Antibody Fv design against a DUF493 protein

A glutamate on a target helix, surrounded by lysine, leucine, arginine and tyrosine from the antibody's heavy chain, was the most distinctive residue of the starting site. The target was a DUF493 domain-containing protein from Campylobacterota. All structures and binding effects described here were computed, not measured.

Target sequence: MKELKDFDQKVKIEYPTIWRYKVIGENAKKTREAIESVTNRPTTITFSKQSNRGKYQSFNADIMVHSEEERENIYQELKAHKDVKMVL

Starting Fv: VH: QVQLVQSGAEVKKPGSSVKVSCKASGGTFEKFNIHWVRQAPGQGLEWMGIIKPILGRTYYNQRFKGRVTITADESTSTAYMELSSLRSEDTAVYYCARTDTSPGGIYAPDVWGQGTLVTVSS VL: DIVMTQTPLSLSVTPGQPASISCRSSQSLEYSPDYSSLHWYLQKPGQSPQLLIYEASKRFSGVPDRFSGSGSGTDFTLKISRVEAEDVGVYYCMQGTHYPYTFGQGTKLEIK

Here is the predicted structure of the unmutated complex.
């Protein structure tokens, strides 16, 4: 069975590529350290935004990924870290 | 100063299992990623897998699919590697090694255990 | 799996002379701009491997400055400017970019 929706949703990502994760935490220093500890490699980290309610900080982590599996593994590792509240 | 001390040599029969321990002293164990690497007599190094205790994640070399289990006990600062369904080809020295994930750490296995000889013979 | 190919597999060197060991990977080891996860180890007879060079070119603490690493992408080199008797053993390159992590076959260095 096939649907037009399935064709429209297939976007092929060519690897390697730089992938941007948006990483959200409550403490800026701990969130940066969490990103560095997960990647265990030099990682470009830039501040993105502070929450309107004042407690959350958002960072962009730009990481070269070589496959969809690596991209997903890094996402899951960031999400699993105790000092990370959300990954987009 | 971080040290990794492994359990002693073992002699095993084919079809059995072995569990090697790797106890860390010094440093912050939860921030150590622990690798397991083996070396058959006269041969090169073969990476078996890694455990990342702070993330609760473990990754294995698929060559060992289903036979290797890597675990960690943070309360004792000890990592374990269990290899099941042993064959004579599993005779090797088994090493643990750590990567420190603390800020400013080195992105390579920099501290190695002394190695544990496992001999599989009938 | 990433295949790591070392050349030569064996090297016999007169003390005081230079030595050079090549490591080539089957895929790029670059994991961020200007960084490759390529490491060099020495295993002296009867000992555990010890880290010499990490991230292609960074010397580990306590390693003599006669050891240097260079290269990027797929081609990497370890150089010893003046070989000493304590340098004997087997040298391994290791990649840490892609699971499973892999080692080169090793290069045995002997004193002539």
């Amino acid at each position: 069975m096939k649907e037009l929706k399935d064709f429209d949703q297939k976007v092929k990502i060519e690897y390697p590529t730089i992938w941007r994760y948006k990483v959200i935490g409550e403490n800026a220093k701990k969130t940066r350290e969490a990103i560095e500890s997960v990647t265990n490699r030099p990682t470009t980290i830039t501040f993105s935004k502070q929450s309107n309610r004042g407690k959350y900080q958002s960072f962009n982590a730009d990481i070269m990924v070589h496959s969809e599996e690596e991209r997903e593994n890094i996402y899951q590792e960031l999400k699993a870290h105790k000092d990370v509240k959300m990954v987009l | 100063q971080v040290q990794l001390v492994q359990s002693g040599a073992e002699v095993k029969k084919p079809g059995s299992s072995v569990k090697v321990s790797c106890k860390a002293s010094g440093g912050t164990f939860e921030k150590f990623n622990i690798h397991w690497v083996r070396q058959a007599p006269g041969q090169g190094l073969e990476w078996m897998g890694i455990i990342k205790p702070i993330l609760g994640r473990t990754y294995y070399n698929q060559r060992f699919k289903g036979r290797v289990t890597i675990t960690a006990d943070e309360s004792t600062s000890t990592a374990y590697m269990e290899l099941s369904s042993l064959r004579s080809e599993d005779t090797a020295v088994y090493y643990c090694a750590r990567t420190d994930t603390s800020p400013g750490g080195i992105y390579a296995p920099d501290v190695w255990g002394q190695g544990t000889l496992v001999t599989v013979s009938s | 799996d990433i295949v790591m190919t070392q050349t030569p597999l064996s090297l016999s060197v007169t003390p005081g002379q230079p030595a050079s060991i090549s490591c080539r990977s089957s895929q790029s080891l670059e994991y961020s701009p200007d960084y490759s996860s390529l490491h060099w180890y020495l295993q002296k007879p009867g000992q555990s491997p010890q880290l010499l060079i990490y991230e292609a070119s960074k010397r580990f603490s306590g390693v003599p400055d006669r050891f240097s690493g260079s290269g990027s992408g797929t081609d990497f080199t370890l150089k010893i400017s003046r070989v000493e008797a304590e340098d004997v053993g087997v040298y391994y390159c290791m990649q840490g970019t892609h699971y499973p992590y892999t080692f080169g076959q090793g290069t045995k260095l002997e004193i002539k």

Numbering was sequential along each chain. Initially, heavy-chain CDR-H2 covered that glutamate, target E77, while CDR-H3 and light-chain CDR-L1 met the target loop carrying N40, R41 and P42. Each round altered the baseline, meaning the best design so far.

Round 1 combined heavy-chain Y107F and light-chain Y31L, and the modelled variant was seemingly a much weaker binder. Both tyrosines had rested against target R41 and P42, with Y107 also reaching N40. One lost its hydroxyl and the other its whole phenol ring, but no reliable pose emerged, and neither loss could be blamed alone.

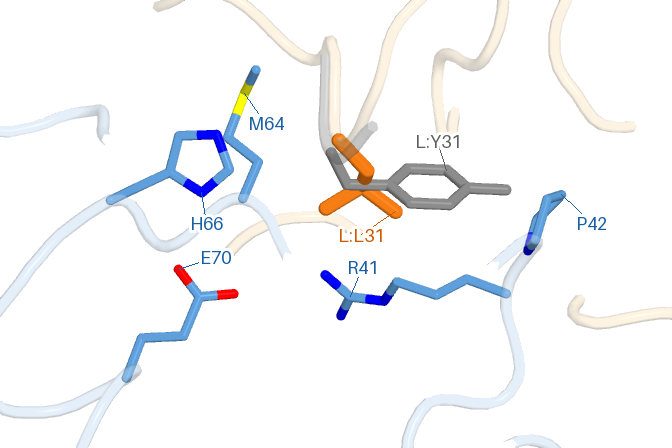
Light-chain Y31L laid onto the earlier pose, with the old side chain gray, the new one orange, and target residues including R41, P42 and H66 blue. In every panel, a dashed line is a polar contact in that particular model; the text counts only contacts that most of the models share.

Round 2 made heavy-chain Y107Q and light-chain Y31Q, and per the model, binding moved sharply downward from the baseline. Flexible amides replaced both rings beside target R41 and P42, plausibly removing packing surface, and the Fv could not be placed with confidence.

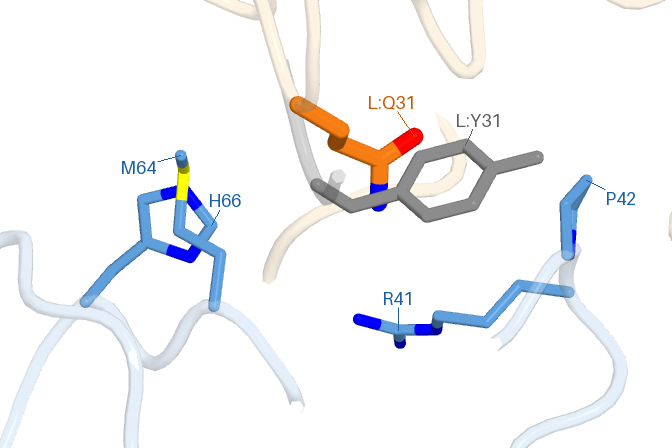
Light-chain Y31Q laid onto the earlier pose near target R41, P42 and H66.

In round 3, heavy-chain L55Y was predicted to leave the Fv far less able to bind. The leucine had nestled among target V38, E77 and H81. A larger, more polar tyrosine may not have fitted there, though the pose was too uncertain to tell.

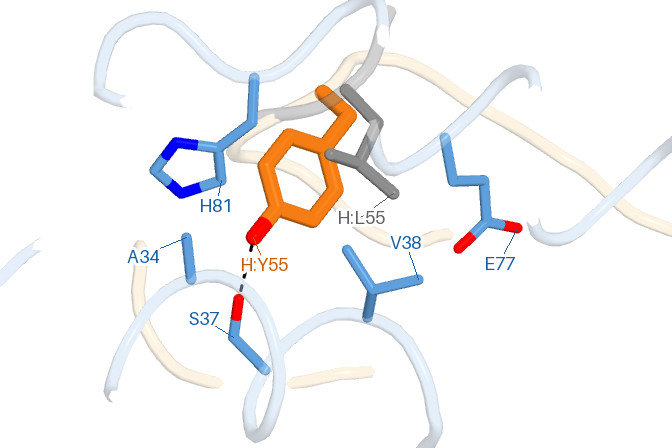
Heavy-chain L55Y with target V38, E77 and H81.

In round 4, with light-chain Y31L and S32G, predicted recognition of the target was far poorer than in the baseline. Y31 had lain against target R41 and P42, while S32 only grazed P42. Glycine may have loosened CDR-L1, but there was no dependable pose, and the two effects were not separated.

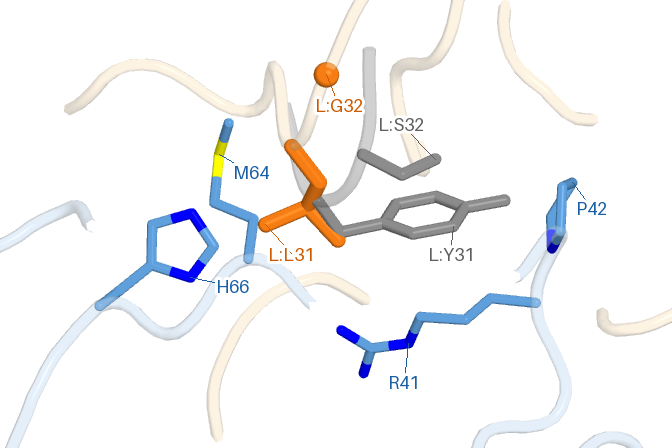
Light-chain Y31L and S32G laid onto the earlier pose near target R41 and P42.

Round 5 paired heavy-chain K52D and R57L, giving what seemed in modelling a much weaker binder. Both original residues had touched target E77, and K52 formed a salt bridge with it. Removing two positive charges and adding a negative one probably disfavored that glutamate, although the new contacts were unresolved.

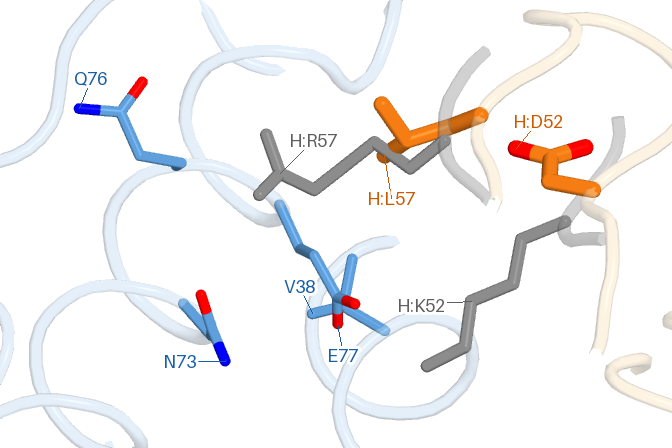
Heavy-chain K52D and R57L laid onto the earlier pose near target N73, Q76 and E77.

After heavy-chain K52S in round 6, computed binding fell far below the baseline. Serine, short and neutral, could not replace the salt bridge to target E77, and no convincing complex formed. This single change suggested that the lysine mattered in itself.

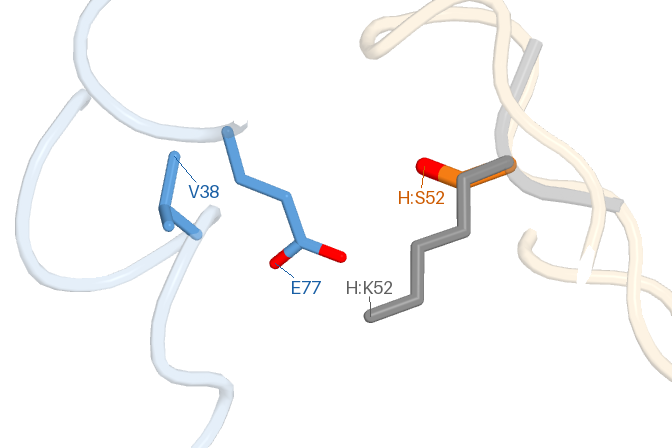
Heavy-chain K52S laid onto the earlier pose near target V38 and E77.

Heavy-chain T99W, in round 7, was expected to leave the Fv much less able to bind. The threonine had only brushed target N40. The bulky indole may have crowded the interface or distorted CDR-H3, but no trustworthy pose showed which.

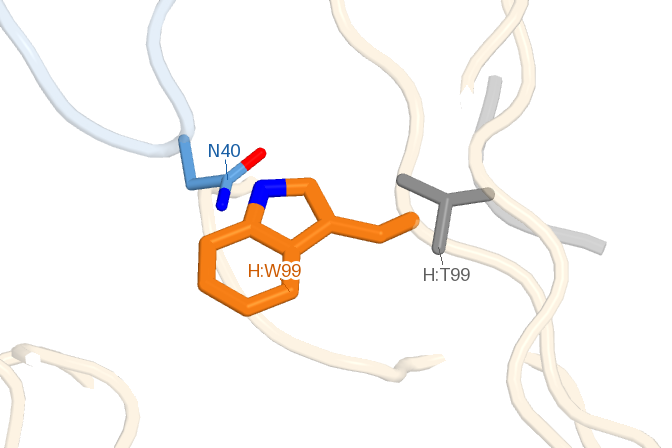
Heavy-chain T99W beside target N40.

With light-chain Y31Q alone in round 8, predicted recognition was far poorer than in the baseline. The Fv's placement became uncertain, and glutamine appeared a poor substitute for the ring against target R41 and P42, even with heavy-chain Y107 intact.

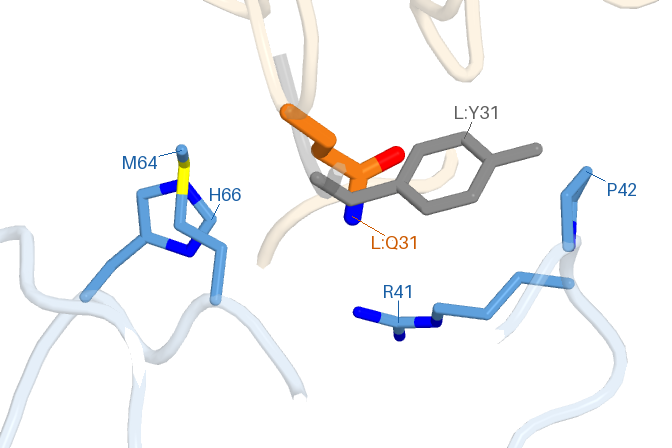
Light-chain Y31Q laid onto the earlier pose beside target R41, P42, M64 and H66.

Round 9 joined heavy-chain D100Y with light-chain Y31T, and the modelled variant seemed about equal to the baseline as a binder. Heavy-chain D100 had skimmed target N40, and its replacement made no lasting contact. Light-chain T31 kept target R41 but lost P42, while light-chain Y35 gained contact with R41. A ring at position 31 thus appeared dispensable in this combination. Neither change was kept.

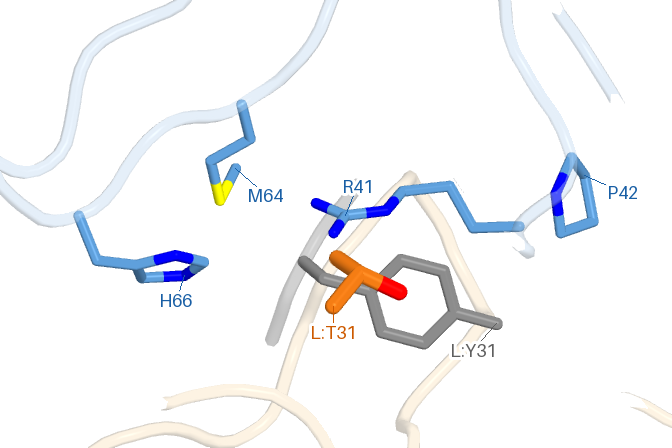
Light-chain Y31T with target R41 and P42.

Round 10 made heavy-chain Y107K and light-chain Y99N, and per the model, binding moved upward. K107 gave up the tyrosine's contacts with target R41 and P42, stayed against N40, and hydrogen-bonded to the backbone of E36. Light-chain G96 gained a backbone hydrogen bond to target N40, while light-chain position 99 had no stable contact before or after. Lysine's long reach and amino group plausibly suited an exposed backbone carbonyl, but neither change was tested alone. Both entered the baseline.

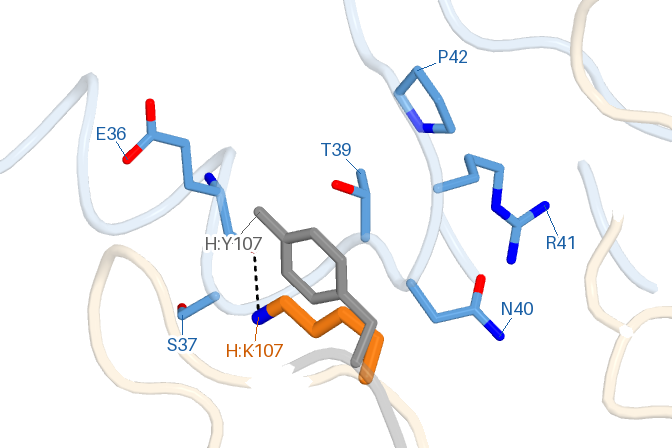
Heavy-chain Y107K with target E36, T39, N40, R41 and P42.

In round 11, heavy-chain L55E with light-chain E30F was predicted to leave the Fv far less able to bind. L55 had touched target V38, E77 and H81, and light-chain E30 had made a backbone hydrogen bond to target H66. An acid beside E77 was a likely liability, but the pose was unreliable and the phenylalanine may have contributed.

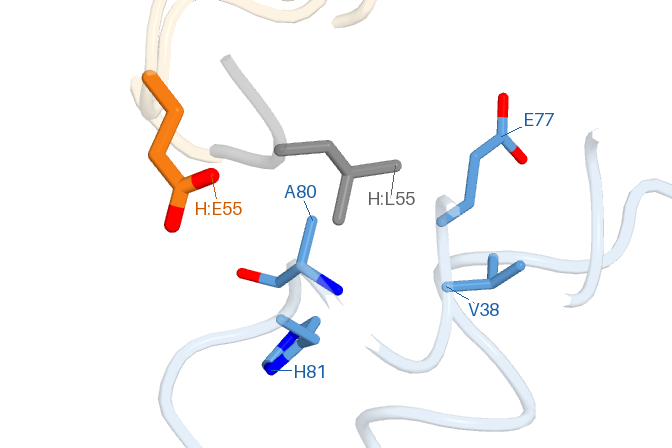
Heavy-chain L55E laid onto the earlier pose near target V38, E77 and H81.

With light-chain Y31L in round 12, predicted recognition improved over the baseline. The tyrosine had lain against target R41, P42 and H66, whereas leucine met N40 and R41 and made a backbone hydrogen bond to H66. Light-chain S32 and P33 gained contact with target P42 and M64 respectively, and heavy-chain I54 with target H81. In exchange, the light-chain G96 hydrogen bond disappeared, as did packing of light-chain H98 against target H66 and heavy-chain Y59 against target E77.

The smaller side chain may have let CDR-L1 settle closer, and it was carried forward. The contrast with rounds 1 and 4 suggested that its value depended on the residues accompanying it.

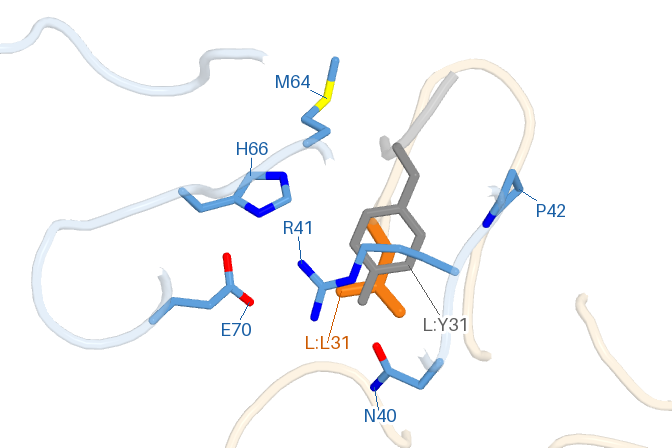
Light-chain Y31L with target N40, R41, P42 and H66.

Round 13 combined heavy-chain Y59T and light-chain L31E, and the modelled variant was seemingly a much weaker binder. Y59 had hydrogen-bonded to target E77, and L31 had engaged target N40, R41 and H66. Threonine's short reach, glutamate's charge or both could have been responsible, with no credible pose to distinguish them.

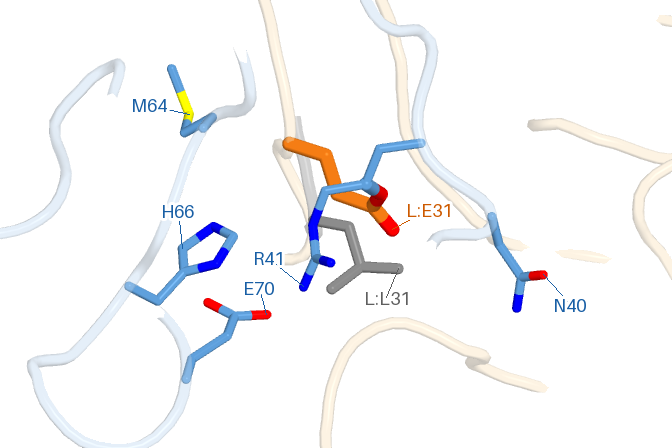
Light-chain L31E with target N40, R41, H66 and E70.

After light-chain P33Y in round 14, computed binding dropped steeply from the baseline. The proline had sat against target M64, and the variant had no well-defined pose. Tyrosine added bulk and removed a backbone constraint that may have shaped CDR-L1.

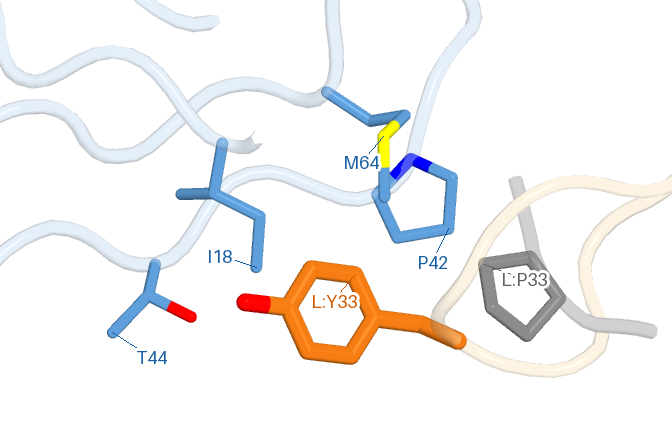
Light-chain P33Y with target I18, P42, T44 and M64.

Light-chain Y101A, in round 15, was expected to leave the Fv better able to bind, and it joined the baseline. Neither residue at this CDR-L3 position touched the target consistently, so the contacts did not explain the gain.

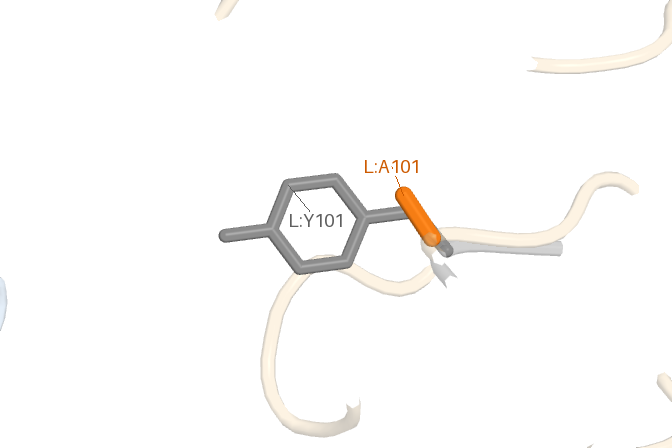
Light-chain Y101A, with no target residue close enough to draw.

With heavy-chain Y59D in round 16, predicted recognition was far poorer than in the baseline. The tyrosine had hydrogen-bonded to target N73 and E77, while aspartate held no steady contact. The pose shifted, and heavy-chain L55 lost target V38. Aspartate was probably too short to reach, and may also have been repelled by E77.

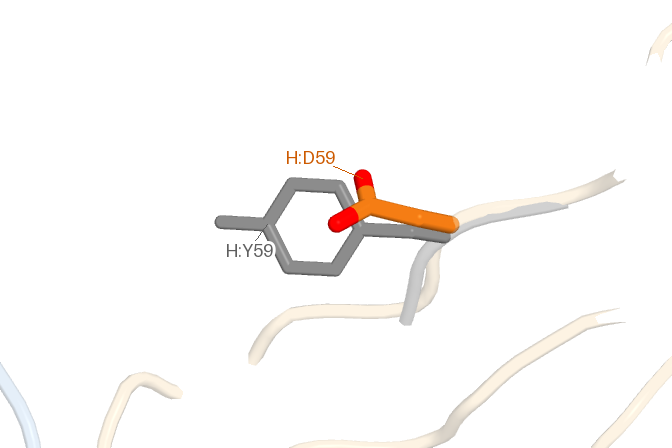
Heavy-chain Y59D, with the old binder laid onto the new pose and no target residue close enough to draw.

Round 17 made the reversal light-chain L31Y, which in modelling seemed a much weaker binder. Tyrosine touched target R41 and P42 but lacked leucine's contact with N40 and backbone hydrogen bond to H66. Light-chain S32 lost target P42, and heavy-chain K107 traded a hydrogen bond to the target T39 backbone for packing against N40. As in round 12, leucine appeared to fit this background better.

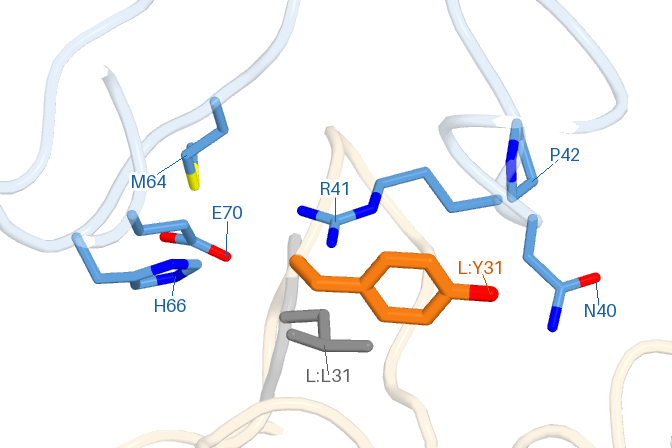
Light-chain L31Y with target N40, R41, P42 and H66.

The best design overall came from round 15 and carried heavy-chain Y107K with light-chain Y31L, Y99N and Y101A. It was predicted to bind far better than the start, with a confidently modelled interface.

Final Fv: VH: QVQLVQSGAEVKKPGSSVKVSCKASGGTFEKFNIHWVRQAPGQGLEWMGIIKPILGRTYYNQRFKGRVTITADESTSTAYMELSSLRSEDTAVYYCARTDTSPGGIKAPDVWGQGTLVTVSS VL: DIVMTQTPLSLSVTPGQPASISCRSSQSLELSPDYSSLHWYLQKPGQSPQLLIYEASKRFSGVPDRFSGSGSGTDFTLKISRVEAEDVGVYYCMQGTHNPATFGQGTKLEIK

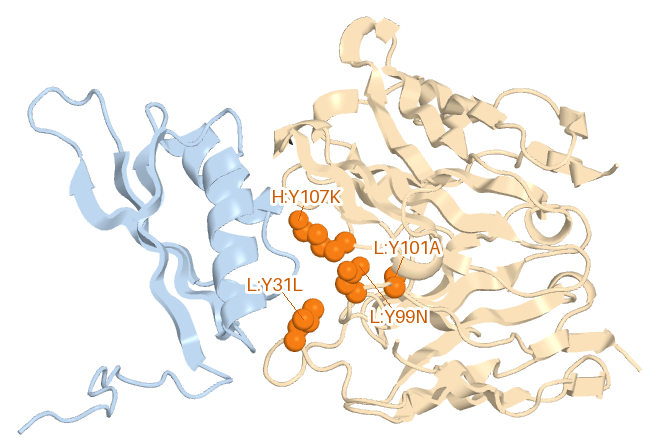
The final complex, with the target pale blue, the Fv pale orange and side chains differing from the start as orange spheres.

Around target E77, the predictions favored a long positive side chain at heavy-chain K52, an aliphatic one at L55 and a far-reaching hydrogen-bonding one at Y59, with R57 alongside. At heavy-chain 107 they favored lysine, tested together with light-chain Y99N, which in the final model bonded to the backbone of target E36 and T39. On that background they preferred leucine at light-chain 31 against target N40 and R41, proline at light-chain 33 against target M64, and, for unexplained reasons, alanine at light-chain 101. They disfavored variants that put acids or short side chains around target E77, large rings at heavy-chain 55 or 99 or light-chain 33, or glutamine or glutamate at light-chain 31.